Redesigning a minibinder against limonene-1,2-epoxide hydrolase

The target is limonene-1,2-epoxide hydrolase from an unclassified Novosphingobium: MSNAELVRTFLERWDHSDIAGAFALMSTDIVYKNTGYPDAVGHEAVRNTLARLIDGTTPMTSVIHAVAENTDGIVMTERTDTLHHPNGAISFPVMGAFDVSNGLISGWRDYFDASIFKAG

The starting design is a helical minibinder of 64 residues: MTYRELGRKIAERWLEETGITDPALVAYASIFLAFDHGVDDQKDRDEFYDGFMERAEEYAEENQ

The two are predicted to dock like this:
Amino acid sequence: MSNAELVRTFLERWDHSDIAGAFALMSTDIVYKNTGYPDAVGHEAVRNTLARLIDGTTPMTSVIHAVAENTDGIVMTERTDTLHHPNGAISFPVMGAFDVSNGLISGWRDYFDASIFKAG
Amino acid sequence: MTYRELGRKIAERWLEETGITDPALVAYASIFLAFDHGVDDQKDRDEFYDGFMERAEEYAEENQ
């Protein structure tokens, strides 16, 4: 399985709310960075940051537009992510970068424009 | 100030400053802004969210 295939599988597990399966693809020392959020290191921190996604109140799905893997094995994704809330869905263009080590995702960096939320 | 009260306060300011009325965007904003204001524990963020959304509902009724 290429690093790109691993990342596609990872995103598909989130799409299907396979939380345990998604975590099984992350290293125990994973560094998760998401624009505007504190960095999360390790599974516990990721669960804390994504608590509402994990408890099913705001699931997230992704449409992948492009995937590329560079010569260092870093996977880059161009996506539209959709947050599903009972009040309605909202979609964001997202650029992602993923590090892979020993067949597990060890870095997960999502970039999107959060400026709409910086009012005060 | 409780986290619920903080959520209400931040909602008031954010709604007045942005003018955003889209219910999905308001809900996502409440989640994002809890982190932005350093609310680190999930239970505390839940309280923040409840206060934020309560104020947002009141705000929408006031502006009909």

The site combines a hydrophobic patch, formed by the target's Leu83, Ile90, Phe92, Ile116 and Phe117, with the turn from His85 to Gly88, the loop around Tyr37, and a helix presenting Asn48, Arg52 and Asp55. The binder lays its second helix across this surface, with its first and third helices at the edges. All structures and binding effects described here are computed predictions, and none is a measurement.

The first step combines Leu25Phe and Ala27Ile, and the design ranks far worse than the start. The binder's Leu25, on the second helix, sits against the target's Ile90, Ile116 and Phe117, while Ala27 rests on the target's His85. Both replacements add bulk, and the variant has no reliable predicted placement. Crowding is plausible, but this step cannot say at which position.

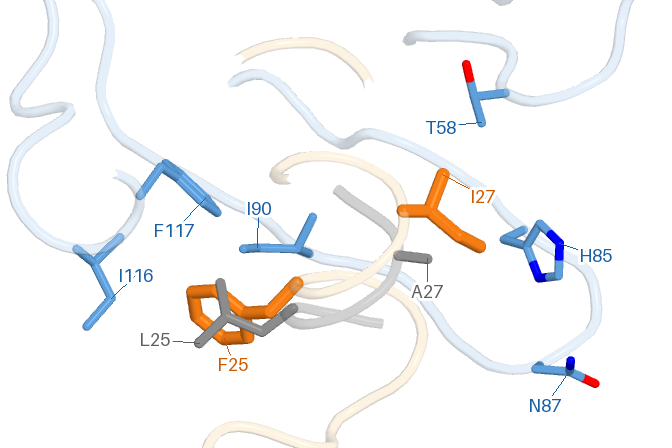
Leu25Phe and Ala27Ile near the target's His85, Ile90, Ile116 and Phe117, with old side chains gray, new ones orange and target residues blue. Each close-up shows one of several predicted models, with close polar atoms joined by dashes; the text follows the consensus of the predictions, so the two can differ.

Gln42Phe, early in the third helix, gives a much poorer predicted binder. The glutamine lies against the target's Ala51, and with phenylalanine the arrangement of the complex becomes uncertain. A large, rigid ring may not fit so near the target's helix.

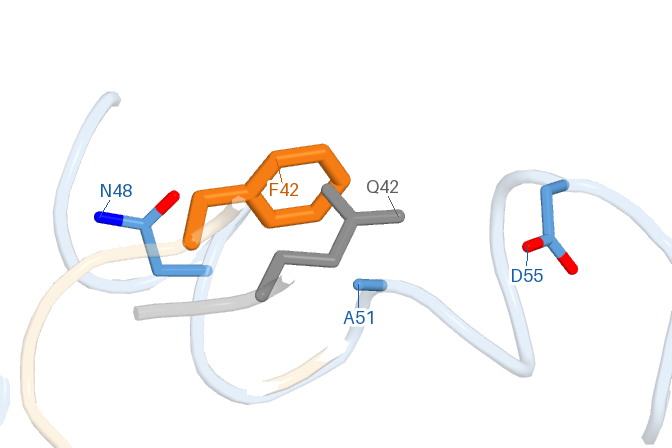
Gln42Phe with the target's Asn48, Ala51 and Asp55.

With Phe35Tyr, the design is far inferior by the score. Phe35, late in the second helix, nestles among the target's Tyr37, Pro38 and Thr49. Tyrosine adds only a hydroxyl, yet no dependable docking emerges. Perhaps the tip of the ring has neither room nor a hydrogen-bonding partner for it.

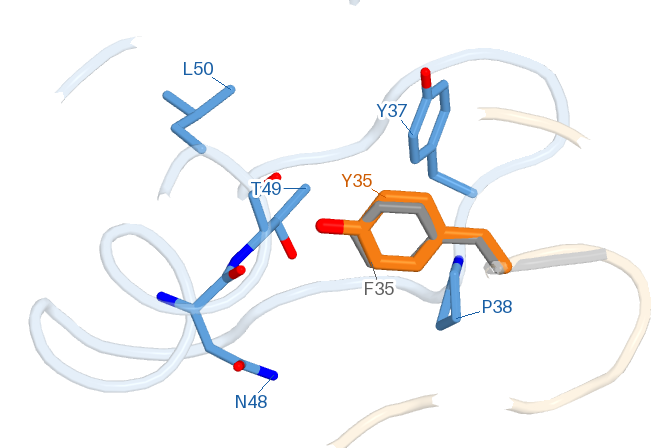
Phe35Tyr, laid onto the earlier design's pose, with the target's Tyr37, Pro38, Asn48, Thr49 and Leu50.

Met53Tyr, on the third helix, ranks far worse. The methionine only grazes the target's Asn87, so the contacts do little to explain why the tyrosine variant cannot be placed with confidence.

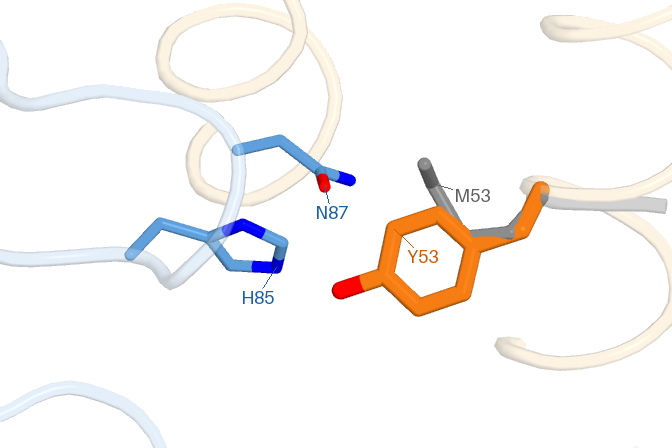
Met53Tyr with the target's His85 and Asn87.

Asp46Arg makes a far poorer predicted binder. Asp46, on the third helix, forms a salt bridge with the target's Arg52. The change puts one positive charge opposite another, which probably accounts for the loss of a well-defined complex.

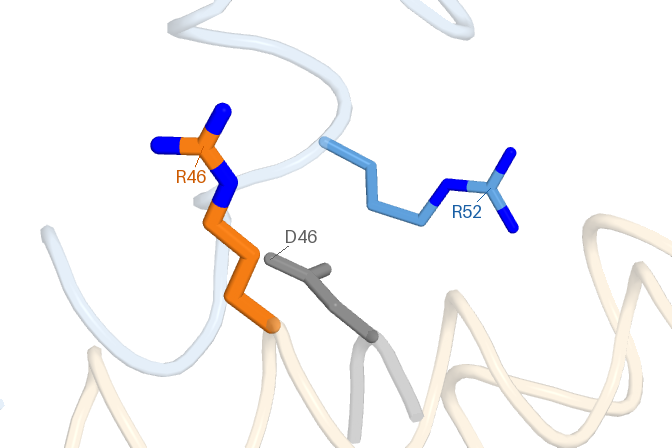
Asp46Arg with the target's Arg52.

Asp46Gly also falls far below the running best by the score, again with no settled position on the target. Glycine brings no repulsion, so losing the salt bridge may be damaging enough, although its flexibility could weaken the helix too.

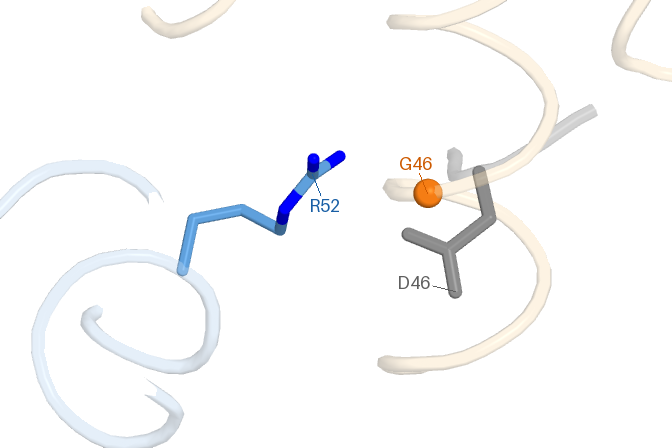
Asp46Gly with the target's Arg52.

Next comes Arg13Tyr, on the first helix, which ranks much worse. Arg13 makes no lasting contact with the target, yet the variant's placement is doubtful. The interface offers no explanation.

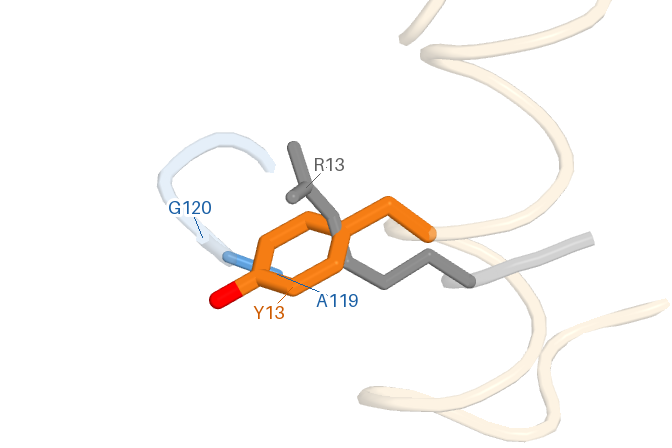
Arg13Tyr with the target's Ala119 and Gly120.

Ala24Arg is far inferior by the score. Ala24, near the start of the second helix, tucks its methyl group against the target's Gly88 and Ile90. Lying against a glycine means approaching the backbone closely, so a long, charged side chain probably has nowhere to go. No convincing complex is predicted.

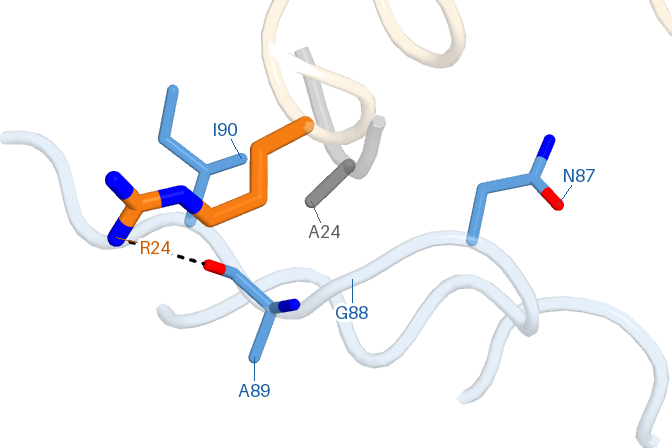
Ala24Arg with the target's Asn87, Gly88, Ala89 and Ile90.

Phe32Ala yields a much poorer predicted binder. From the middle of the second helix, Phe32 bridges the target's Gly36 and Tyr37 on one side and Ala114, Phe117 and Lys118 on the other. A methyl cannot span that space, and the variant's uncertain docking suggests that the ring is an anchor.

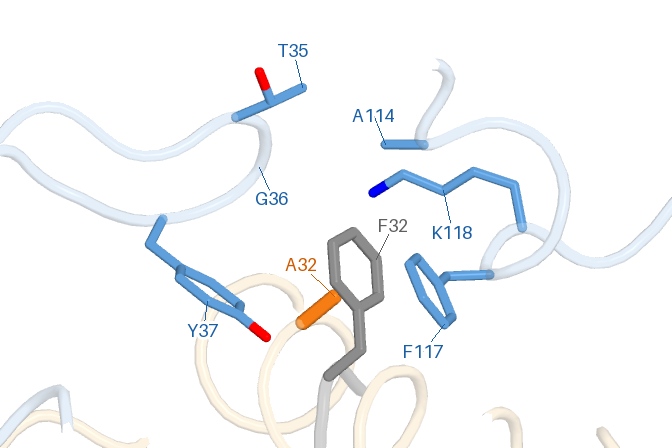
Phe32Ala with the target's Gly36, Tyr37, Ala114, Phe117 and Lys118.

The design with Ala24Leu ranks far worse. Leucine keeps the nonpolar character of the alanine that faces the target's Gly88 and Ile90, but it too leaves the complex ill-defined. Arginine's charge is therefore unlikely to be the whole problem here.

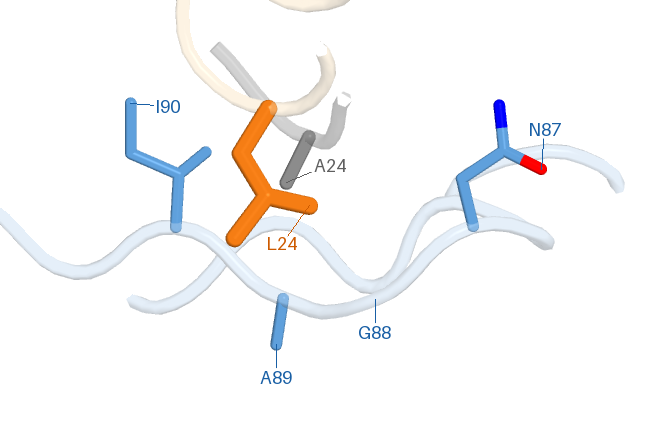
Ala24Leu with the target's Asn87, Gly88, Ala89 and Ile90.

By the score, Ala24Asn is far inferior as well. An amide could in principle hydrogen-bond to the target's backbone near Gly88, but no trustworthy arrangement appears. Asparagine is larger and more polar than alanine and less suited to a helix, and any of these could matter.

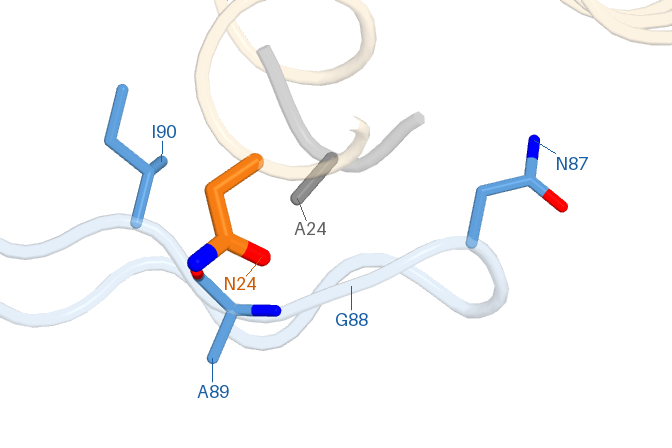
Ala24Asn with the target's Asn87, Gly88, Ala89 and Ile90.

Leu33Tyr, on the second helix, is a far poorer predicted binder. Leu33 just brushes the target's Phe117, too faint a contact to explain why the variant lacks a clear placement. The ring might disturb the binder's own packing.

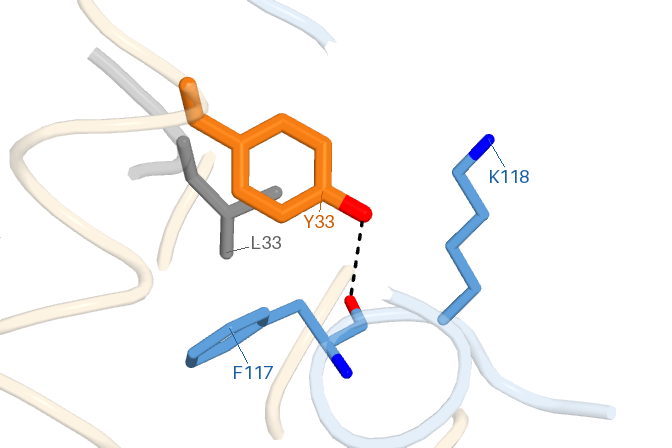
Leu33Tyr with the target's Phe117 and Lys118.

Leu25Phe on its own ranks far worse, and its docking is unreliable. This change is thus sufficient to produce the drop seen in the first step, which leaves the effect of Ala27Ile unknown. The hollow between the target's Ile90, Ile116 and Phe117 seems shaped for a branched aliphatic side chain rather than a larger, flat ring.

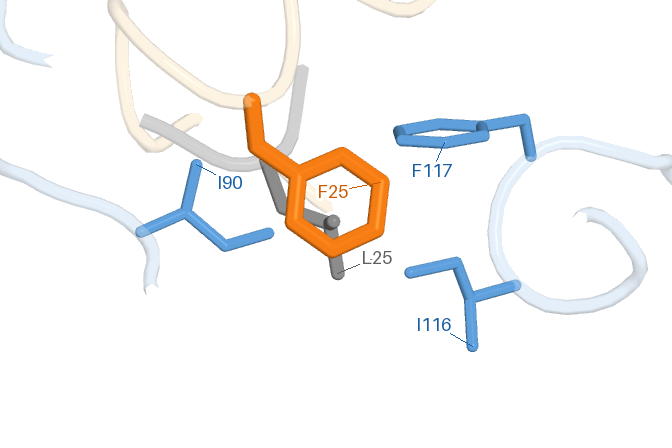
Leu25Phe with the target's Ile90, Ile116 and Phe117.

Gln42Ala ranks better and becomes the running best. The glutamine's contact with the target's Ala51 goes, and the backbone of the binder's Ala42 now hydrogen-bonds to the target's Asn48. A small side chain may let the helix end settle closer, which would also fit the result with phenylalanine. There are losses elsewhere: the binder's Ile31 leaves the target's Arg52, Phe32 leaves Lys118, and Arg45 drops its hydrogen bond to the Asn48 side chain.

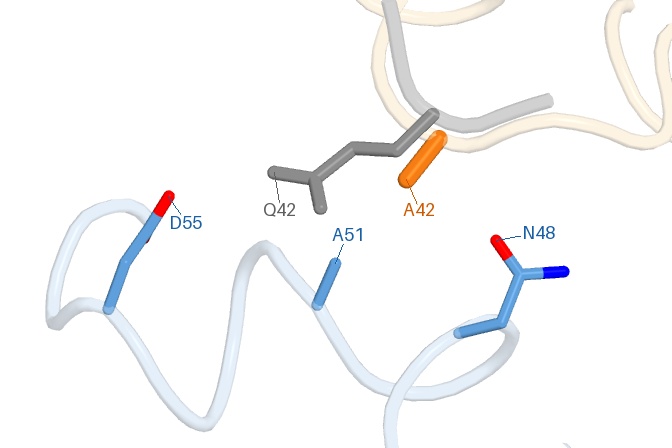
Gln42Ala with the target's Asn48, Ala51 and Asp55.

Ala24Ser, made on this new background, is far inferior by the score. The binder's Ala24 here rests on the target's Gly88 alone, and adding one hydroxyl is enough to leave the docking in doubt. Taken with arginine, leucine and asparagine, this suggests a snug spot that suits a small, nonpolar, helix-favoring residue.

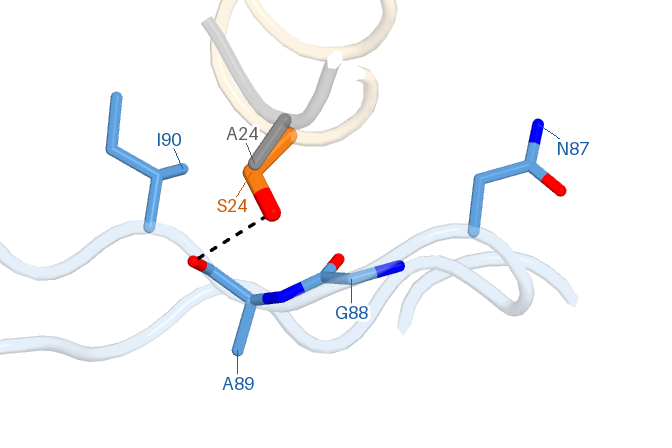
Ala24Ser with the target's Asn87, Gly88, Ala89 and Ile90.

Tyr28His gives a better predicted binder and is carried forward with Ala42. In the running best, Tyr28 projects from the second helix onto the target's Leu83, Ile90, Phe92 and Phe117. Histidine keeps all of these and also lies against the target's His85, forming a hydrogen bond with it. The smaller ring appears to serve both the hydrophobic patch and its polar rim. Meanwhile the binder's Trp14 gains a hydrogen bond to the backbone of the target's Phe117, and Ile31 meets the target's Arg52 and His85, so the benefit may be spread across the interface.

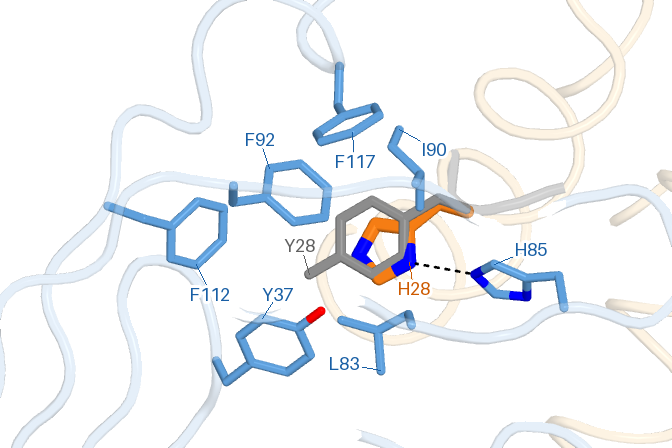
Tyr28His with the target's Tyr37, Leu83, His85, Ile90, Phe92 and Phe117.

With Tyr49Leu, on the third helix, the design ranks far worse. Leucine still touches the target's Arg52, as tyrosine does, but the binder's Ile31 loses its contact with that arginine. An aromatic face can make a cation–π interaction with a guanidinium group and leucine cannot, so the nature of the contact may be what counts.

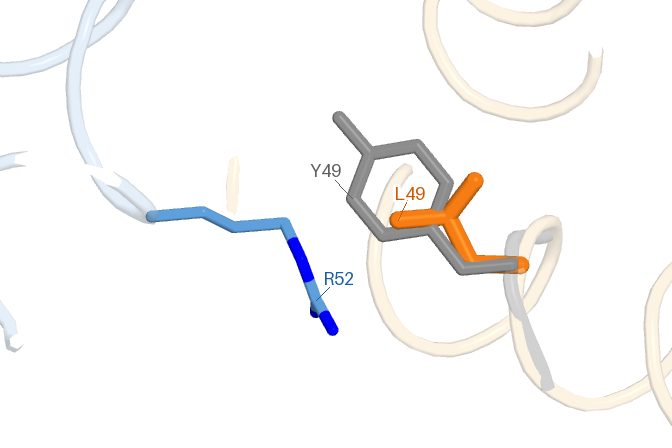
Tyr49Leu with the target's Arg52.

Leu33Phe and Asp46Glu together make a much poorer predicted binder, with no dependable placement. Leu33 has only its marginal contact with the target's Phe117, and Asp46 pairs with the target's Arg52. Glutamate preserves the charge, whereas phenylalanine echoes the earlier tyrosine at position 33. That makes the ring the likelier cause, though the pair alone cannot establish it.

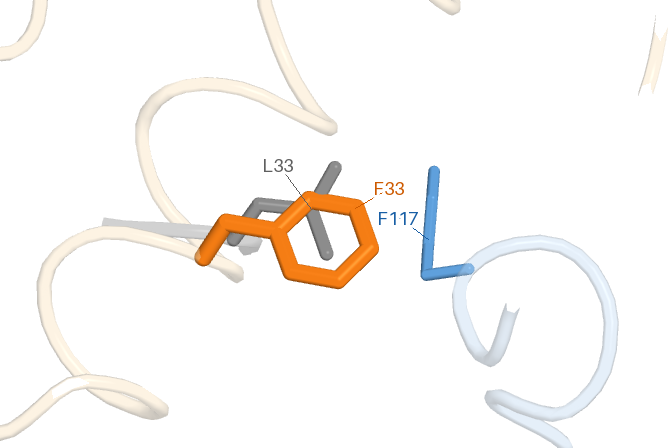
Leu33Phe with the target's Phe117.

Ala27Glu with Asp46Glu is superior by the score, and both changes are kept. The binder's Ala27 touches the target's His85 and Asn87. Glu27 retains those contacts, reaches Pro86, hydrogen-bonds to both the side chain and backbone of Asn87, and forms a salt bridge with Arg52. The binder's Glu46 maintains its own bridge to Arg52 but comes near the target's like-charged Asp55, and Ile31 loses contact with the arginine. The network around Glu27 is an appealing explanation, but neither change is tested alone. Glu46 is at least tolerated in this setting, which adds to the suspicion of Phe33 in the previous step.

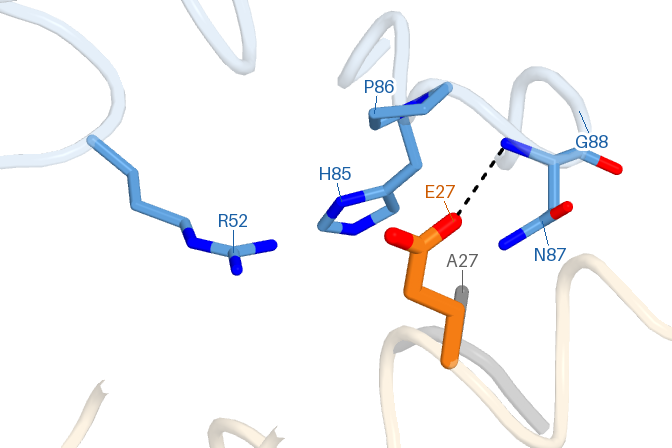
Ala27Glu with the target's Arg52, His85, Pro86, Asn87 and Gly88.

The best design overall carries Ala27Glu, Tyr28His, Gln42Ala and Asp46Glu. It ranks far better than the start, and its interface is predicted with confidence.

Its sequence is: MTYRELGRKIAERWLEETGITDPALVEHASIFLAFDHGVDDAKDREEFYDGFMERAEEYAEENQ

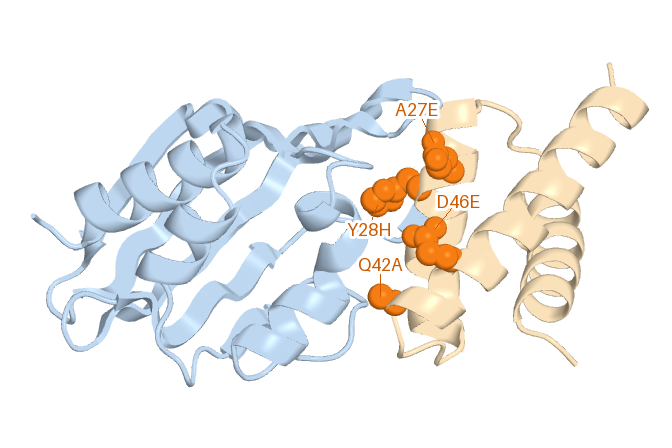
The whole final complex, with the target pale blue, the binder pale orange and the side chains that differ from the start as orange spheres.

For this target, the predictions favor a second helix with closely fitted nonpolar side chains. That means alanine at binder position 24 against the target's Gly88, leucine at 25 among Ile90, Ile116 and Phe117, phenylalanine at 32 between Tyr37 and Phe117, and phenylalanine at 35 beside Pro38 and Thr49. Histidine is preferred to tyrosine at 28, where it can both cover hydrophobic surface and hydrogen-bond to the target's His85.

On the polar side, the predictions favor surrounding the target's Arg52 with an acidic residue at binder position 46 and tyrosine at 49. Glutamate at 27, favored in combination with Glu46, ties that arginine to the target's Asn87 turn. Position 42 does best with alanine, its backbone meeting the target's Asn48.

The predictions argue against adding bulk at 24, 25 or 42, adding even a hydroxyl at 24 or 35, removing the ring at 32 or 49, and losing or reversing the charge at 46. Tyrosine is also disfavored at 13, 33 and 53, so a position with little or no target contact is not necessarily free to change.